# A minibinder against a DUF6881 domain from Xanthomonadaceae

The target, a DUF6881 domain-containing protein: MKYVKVKWIHDFLDEPIELYSELDDQLWEKRKIEIYADGRRDFASKAQSSGSAKLSICQLPPSAEISLDPQFIVLPLSAKSFEELWSAAVGRVAK

The starting design, a minibinder of 80 residues: SSSYVEEFYRQFIRRPAVSEKTREAFGPNLEGLRGLSLEEVRERLKEILSDPEKREEFKRRMSGVMRPDVLEEFIEEVLQ

Structure prediction before any mutation:
Amino acid sequence: MKYVKVKWIHDFLDEPIELYSELDDQLWEKRKIEIYADGRRDFASKAQSSGSAKLSICQLPPSAEISLDPQFIVLPLSAKSFEELWSAAVGRVAK
Amino acid sequence: SSSYVEEFYRQFIRRPAVSEKTREAFGPNLEGLRGLSLEEVRERLKEILSDPEKREEFKRRMSGVMRPDVLEEFIEEVLQ
Repeated sequence: MKYVKVKWIHDFLDEPIELYSELDDQLWEKRKIEIYADGRRDFASKAQSSGSAKLSICQLPPSAEISLDPQFIVLPLSAKSFEELWSAAVGRVAK
Repeated sequence: SSSYVEEFYRQFIRRPAVSEKTREAFGPNLEGLRGLSLEEVRERLKEILSDPEKREEFKRRMSGVMRPDVLEEFIEEVLQ
């Protein structure tokens, strides 16, 4: 699995400002976390989702292609950090 | 929860973060959607996919770039 964090610089009120992806070796998204400016978090996997979050319907681009657009800042992400964020997001909804 | 058409709109129209391979597969369908609202995108996709020949062509072009378990559901959602 690969893990990618993307900061998205924009002025939309209804789009996330940070996106976290768990990707397989072919860049298919397996899990996603979206964080909004107001602190709201949404998540998606094949089994469960919250809010408007949905798994990408296509492969994600390689990080180099994402970075060509200055609206996006690609950052490293560990499996451990992703798992902590995922557990927190899913745990809030489950309560 | 969100829909597949909403996620298509977000990926291809609002935050075009798809690979060049995927963009090429959508081809003419994507070009005609540039600058449209979500509701306009829904209407345009419905017009395209209501034609059986265009629907089958769409399936052929997307079979390698759209998530396999999503393609039929995407079309079904558009046509409902």

The site combines an exposed loop with the edge of a sheet. The target's loop runs through Ser52, Lys54, Ser56, Ile57 and Cys58, offering both backbone groups and nonpolar surface. Nearby, its Trp8 and Phe12 lie among the charged Asp14, Glu15, Lys32 and Glu34. The binder lays its first helix across these regions and adds contacts from several loops.

Every structure and binding outcome here comes from computation, not experiment. Each design is compared with its parent, the best design up to that point.

## Around the target's Ile57 and Cys58

Mutate the binder's Arg67 to Asn and what you get is a predicted decline in binding. From its loop, arginine packs against the target's Trp28 and hydrogen bonds to the backbone of Glu29 and Ser56. Asparagine keeps the Trp28 contact and a backbone-to-backbone bond with Ile57, but loses the other bonds, probably for lack of reach. The parent keeps Arg67.

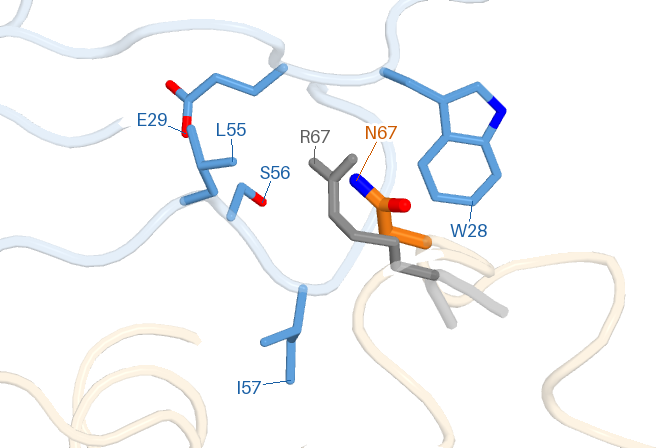
Arg67 to Asn near the target's Trp28, Glu29, Ser56 and Ile57, with the old side chain gray, the new one orange and target residues blue. Each close-up shows one of several predicted models, with close polar atoms joined by dashes; a bond that most other predictions lack is treated as absent in the text.

The Phe12 to Tyr variant's predicted affinity is maintained. Phenylalanine, in the binder's first helix, rests on the target's Cys58. Tyrosine does too, adding a hydrogen bond to the Cys58 backbone and packing against Ile57, which also gains the binder's Phe74 as a neighbour while losing Glu7. The new bond may only repay the cost of taking a hydroxyl out of water, and the mutation is not kept.

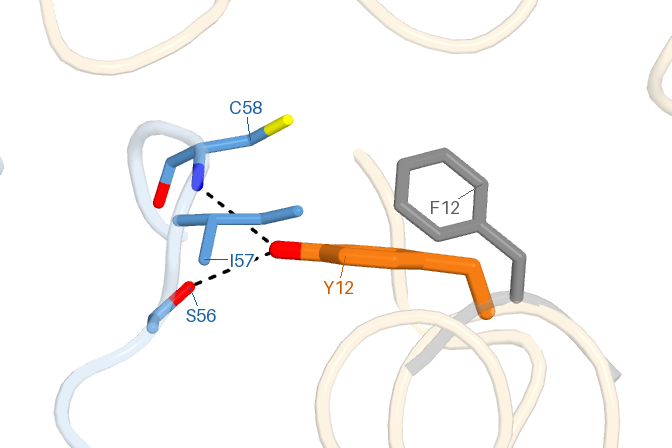
Phe12 to Tyr beside the target's Ser56, Ile57 and Cys58.

## Along the first helix

With the binder's Arg14 changed to Asn, modelled binding is likely worse than the parent's. Arginine packs against the target's Phe12 and Glu15 and forms salt bridges with Asp14 and Glu15. The variant yields no reliable model of the complex, but a short, polar side chain plausibly supplies neither the charge pairing nor the nonpolar contact. Arg14 stays.

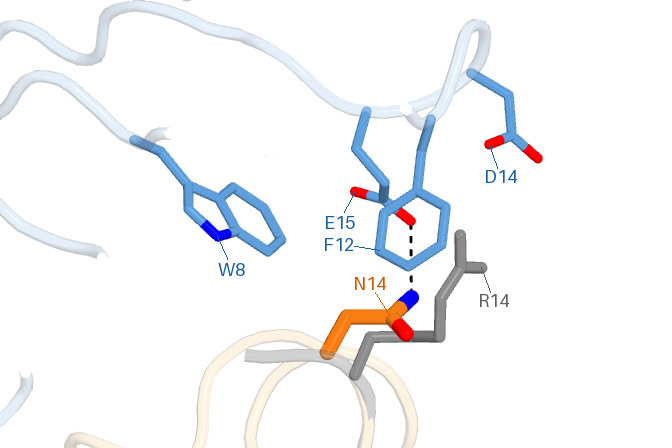
Arg14 to Asn with the target's Trp8, Phe12, Asp14 and Glu15.

Put Leu in place of the binder's Phe8 and the prediction shows no real shift in binding. Both side chains pack on the target's Ile57, so an aliphatic group appears to serve as well as a ring. Elsewhere, the binder's Asp69 gains a salt bridge with the target's Lys46, while the binder's Arg10 loses one with Glu15. The parent is unchanged.

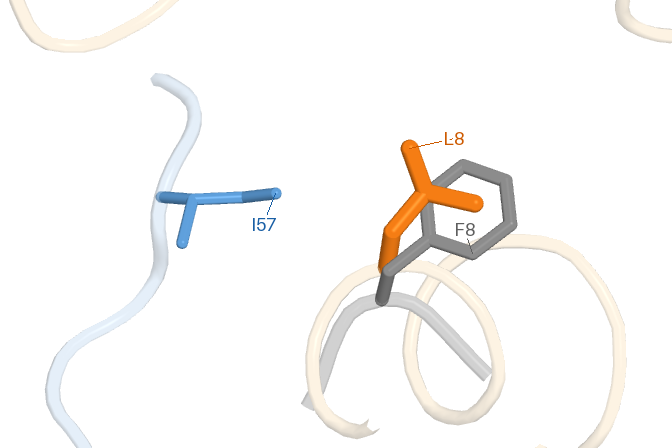
Phe8 to Leu next to the target's Ile57.

The Arg15 to Lys variant's computed affinity holds about level. The binder's arginine lies on the target's Trp8 and pairs with Glu34, close to the like charge of Lys32. Lysine remains near Lys32 and loses the salt bridge, but extends its packing from Trp8 to Leu19 and Phe72. The binder's Arg10 also loses its bond to the target's Ser52. Added packing may offset the polar losses, and Arg15 is retained.

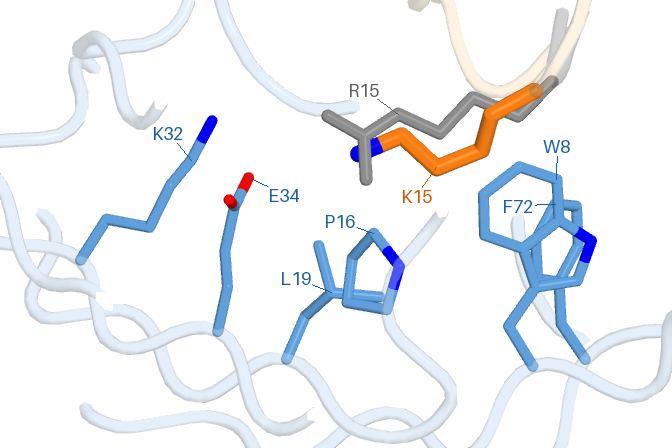
Arg15 to Lys among the target's Trp8, Leu19, Lys32, Glu34 and Phe72.

For the binder's Phe12 changed to His, expected binding is about equal to the parent's. The imidazole packs on the target's Cys58 as the phenyl ring does. The binder's Met66 now touches Cys58 too, and Phe74 replaces Glu7 against Ile57. With three different rings faring alike, this position seems tolerant of some polarity. Phenylalanine remains.

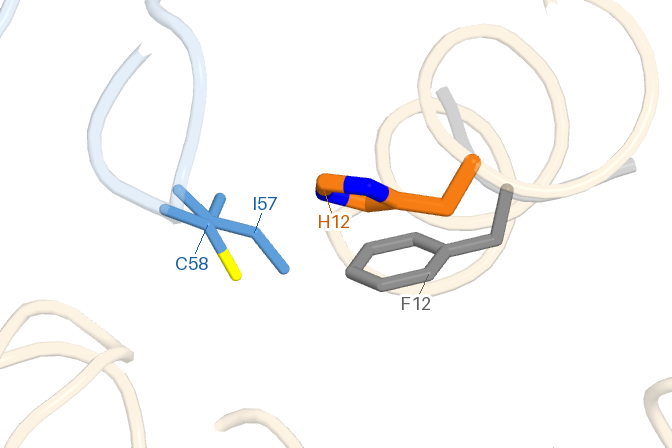
Phe12 to His beside the target's Ile57 and Cys58.

Introduce Pro at the binder's Arg15 and predicted binding declines. The complex cannot be modelled with confidence, so the new contacts are unknown. Proline lacks the long chain that lets arginine and lysine lie across the target's Trp8, and its missing amide hydrogen may disturb the end of the helix. The mutation is dropped.

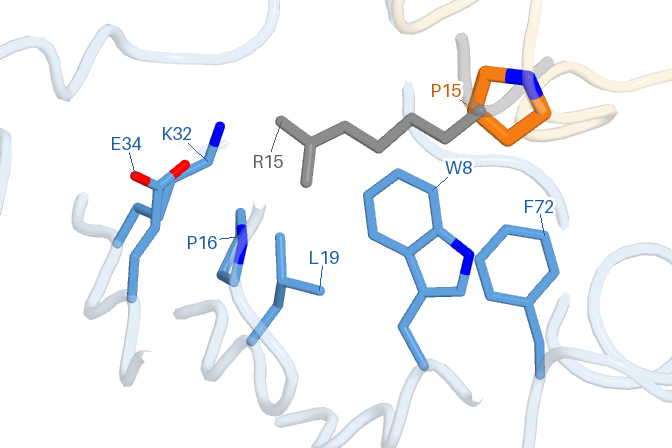
Arg15 to Pro near the target's Trp8, Leu19, Lys32, Glu34 and Phe72.

The Arg14 to Val variant's modelled affinity is essentially unchanged. Valine gives up the salt bridges to the target's Asp14 and Glu15, yet still packs on Phe12 and Glu15 and also meets Trp8. Set beside the asparagine result, this suggests that charge is dispensable at binder position 14 if nonpolar contact takes its place. The parent keeps arginine.

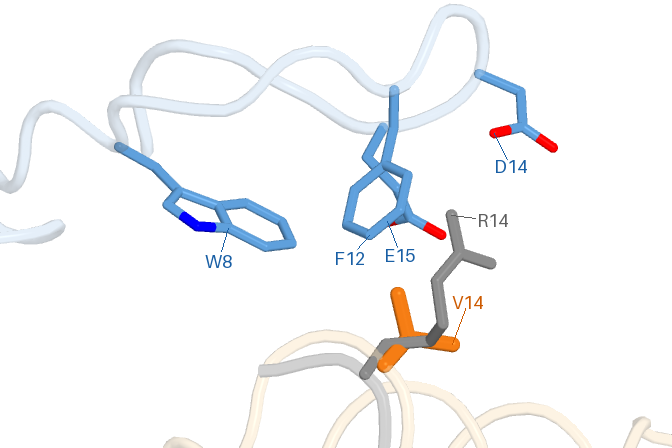
Arg14 to Val with the target's Trp8, Phe12, Asp14 and Glu15.

With the binder's Arg10 changed to Glu, binding is predicted to fall below the parent's. Arginine bridges the target's Glu15 and Glu34 and hydrogen bonds to the Ser52 backbone. No dependable binding geometry emerges for the variant. Repulsion is the likely cause, since the mutation puts a carboxylate between two others, and it is not adopted.

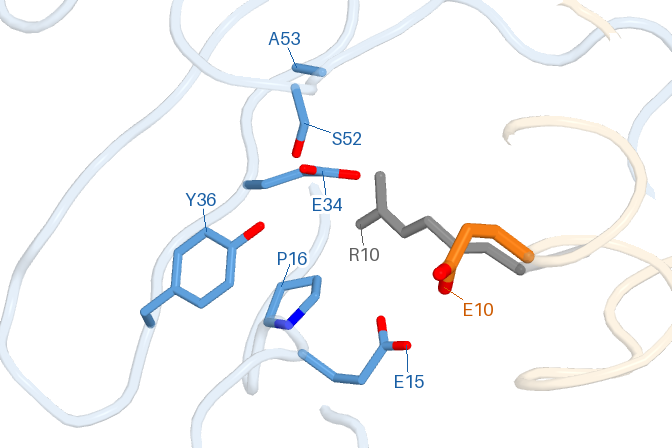
Arg10 to Glu near the target's Glu15, Glu34, Tyr36 and Ser52.

## The flanking contacts and the acidic patch

Swap the binder's Met66 for Lys and the result is a large predicted loss of binding. Methionine reaches from a loop to pack on the target's Ile57, whereas the lysine variant has no trustworthy placement. The two side chains are similar in length, so the penalty probably comes from bringing a charge onto a nonpolar surface. Met66 stays.

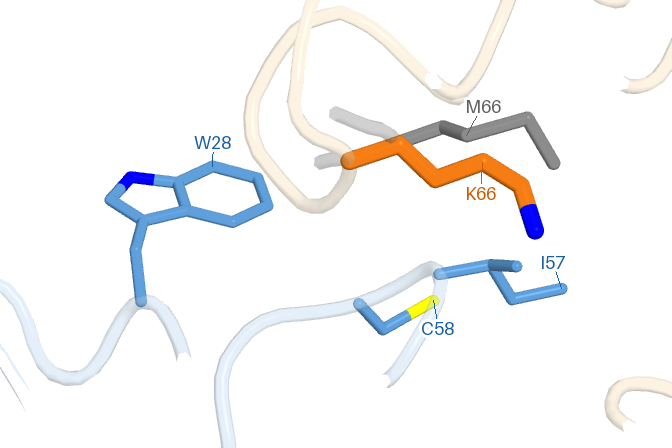
Met66 to Lys by the target's Trp28, Ile57 and Cys58.

The Glu20 to Val variant's expected affinity stays about the same. In the binder's second helix, glutamate only grazes the target's Glu65. Valine packs against that residue and bonds to it through its own backbone. These peripheral contacts apparently count for little, and the mutation is left behind.

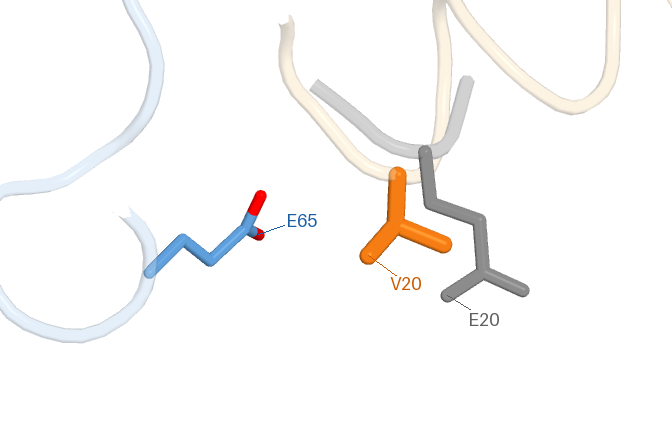
Glu20 to Val next to the target's Glu65.

For the binder's Arg10 changed to Trp, computed binding is far worse than the parent's. The variant cannot be placed on the target with any certainty. A rigid, neutral indole cannot reproduce arginine's salt bridges to the target's Glu15 and Glu34, and may also crowd the space beside Ser52. Arg10 is retained.

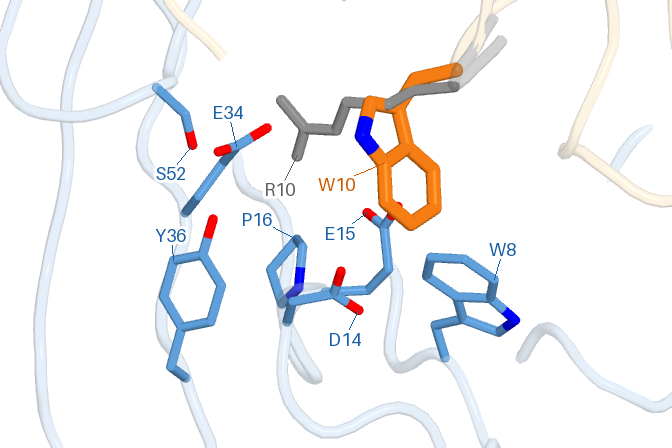
Arg10 to Trp, with the variant laid onto the parent's pose, near the target's Glu15, Glu34, Tyr36 and Ser52.

## The binder's amino terminus

Change the binder's Ser2 to Ala and predicted binding improves. Serine packs on the target's Ser52 and hydrogen bonds to its backbone, while its own backbone bonds to Lys54. Alanine preserves the Lys54 bond, pairs backbone to backbone with Ser52 and now packs on Lys54. The methyl group may let the terminus settle more snugly along the target's loop. This design becomes the parent.

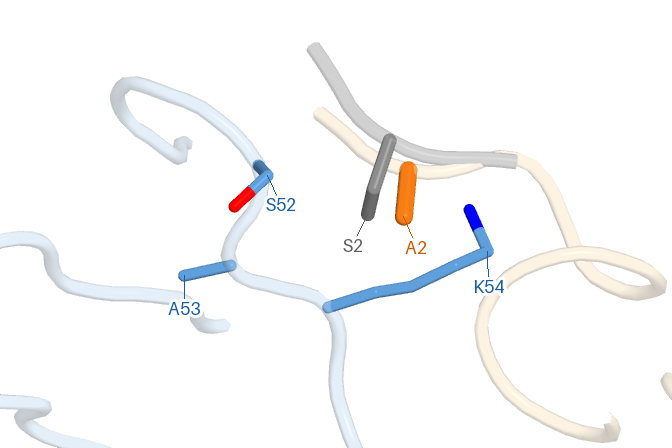
Ser2 to Ala against the target's Ser52, Ala53 and Lys54.

The Ser3 to Ala variant's modelled affinity decreases. Either residue only brushes the target's Lys54, but the neighbours suffer: the binder's Ala2 loses its bond and packing with Lys54, and Arg10 loses its bond to the target's Ser52. Serine often caps the start of a helix, so its hydroxyl may hold this segment in position. The parent keeps Ser3 alongside Ala2.

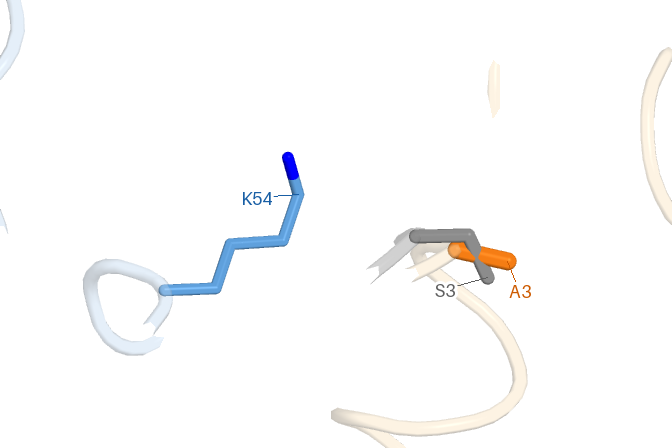
Ser3 to Ala near the target's Lys54.

## The first helix and the loop that follows it

With the binder's Pro16 changed to Arg, predicted binding is far better than the parent's. Neither residue makes a lasting contact with the target, so direct contacts do not explain the gain. Farther away, the binder's Val65 forms a backbone-to-backbone bond with the target's Gln59, and Met66 adds packing on Cys58. Releasing proline's constraint on the loop may let the binder seat itself differently. Arg16 joins Ala2 in the parent.

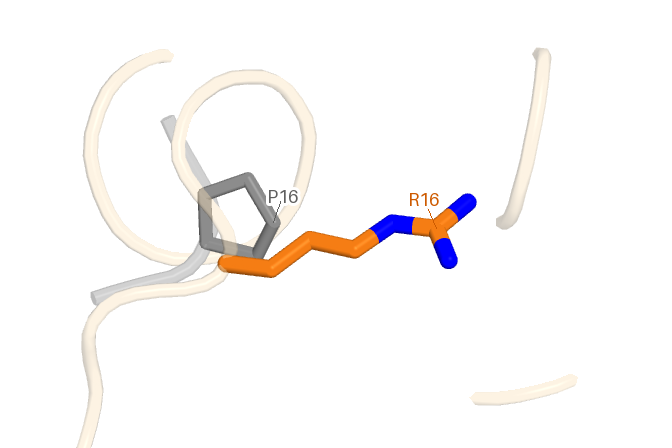
Pro16 to Arg, with no target residue close enough to be drawn.

Introduce Phe at the binder's Ala17 and what follows is an improvement in computed binding. From this loop position, alanine touches only the target's Phe72. The ring spans Leu60, Pro61, Ile66 and Phe72, a hydrophobic patch that a methyl group leaves mostly uncovered. That burial seems to outweigh the loss of the salt bridge between the binder's Arg10 and the target's Glu15. Phe17 is carried forward.

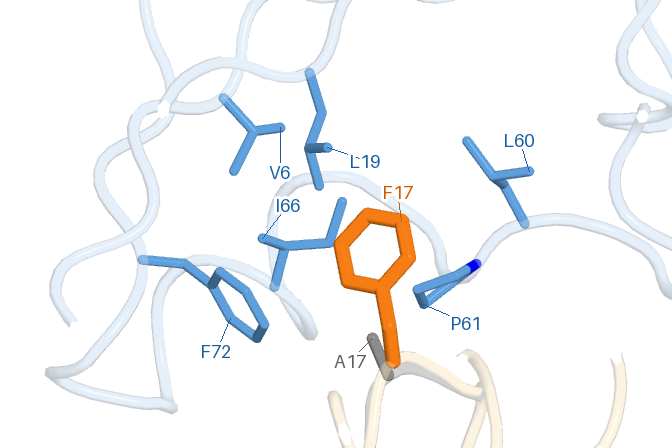
Ala17 to Phe among the target's Leu60, Pro61, Ile66 and Phe72.

The Arg10 to Lys variant's predicted affinity is maintained. In this parent, arginine pairs with the target's Glu34 and bonds to the Ser52 backbone, and lysine keeps only the Ser52 bond. Given the glutamate and tryptophan results, a slender, positive hydrogen-bond donor appears to matter more than any particular salt bridge. Arg10 stays.

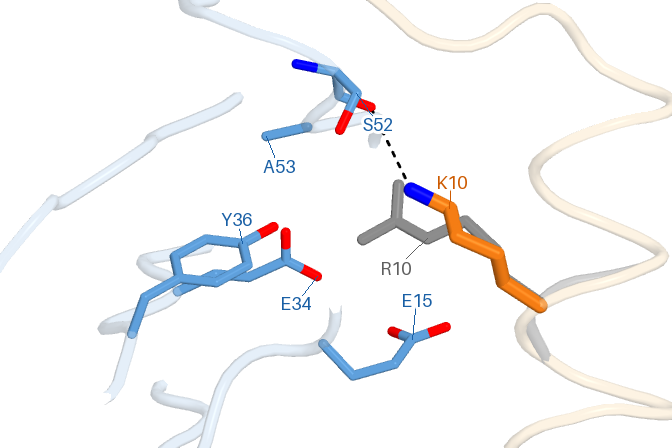
Arg10 to Lys near the target's Glu15, Glu34, Tyr36 and Ser52.

## The interface as a whole

The best design combines Ser2 to Ala, Pro16 to Arg and Ala17 to Phe. Its complex is modelled with confidence, and it is predicted to bind far better than the starting design.

Its sequence: SASYVEEFYRQFIRRRFVSEKTREAFGPNLEGLRGLSLEEVRERLKEILSDPEKREEFKRRMSGVMRPDVLEEFIEEVLQ

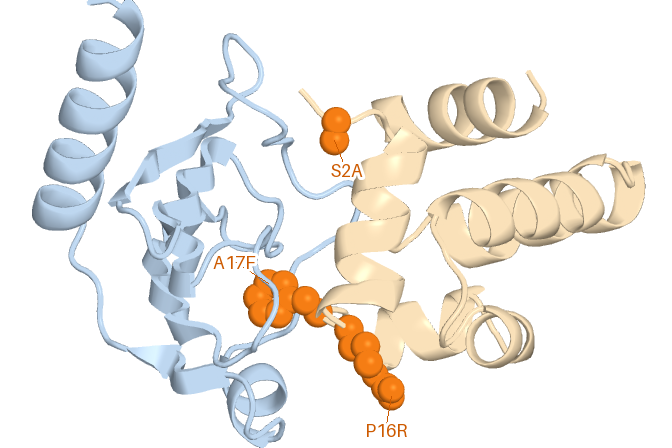
The whole final complex, with the target pale blue, the binder pale orange and the side chains that differ from the start shown as orange spheres.

The predictions favor a binder that covers two nonpolar regions of this target. On the target's Ile57 and Cys58, they favor methionine at binder position 66, a hydrophobic residue at 8 and a ring at 12, with Arg67 alongside to reach the backbone of the target's Glu29 and Ser56. On the target's Leu60, Pro61, Ile66 and Phe72, they favor a large hydrophobic side chain such as the binder's Phe17, preceded by arginine rather than proline.

Facing the target's acidic residues and Trp8, binder positions 10 and 15 suit arginine or lysine, while 14 accepts either arginine or valine. At the binder's amino terminus, the models prefer Ala2 for backbone pairing with the target's loop, with Ser3 apparently supporting it. They disfavor a positive charge at 66, an acid or a bulky ring at 10, proline at 15, and short, polar asparagine at 14 or 67.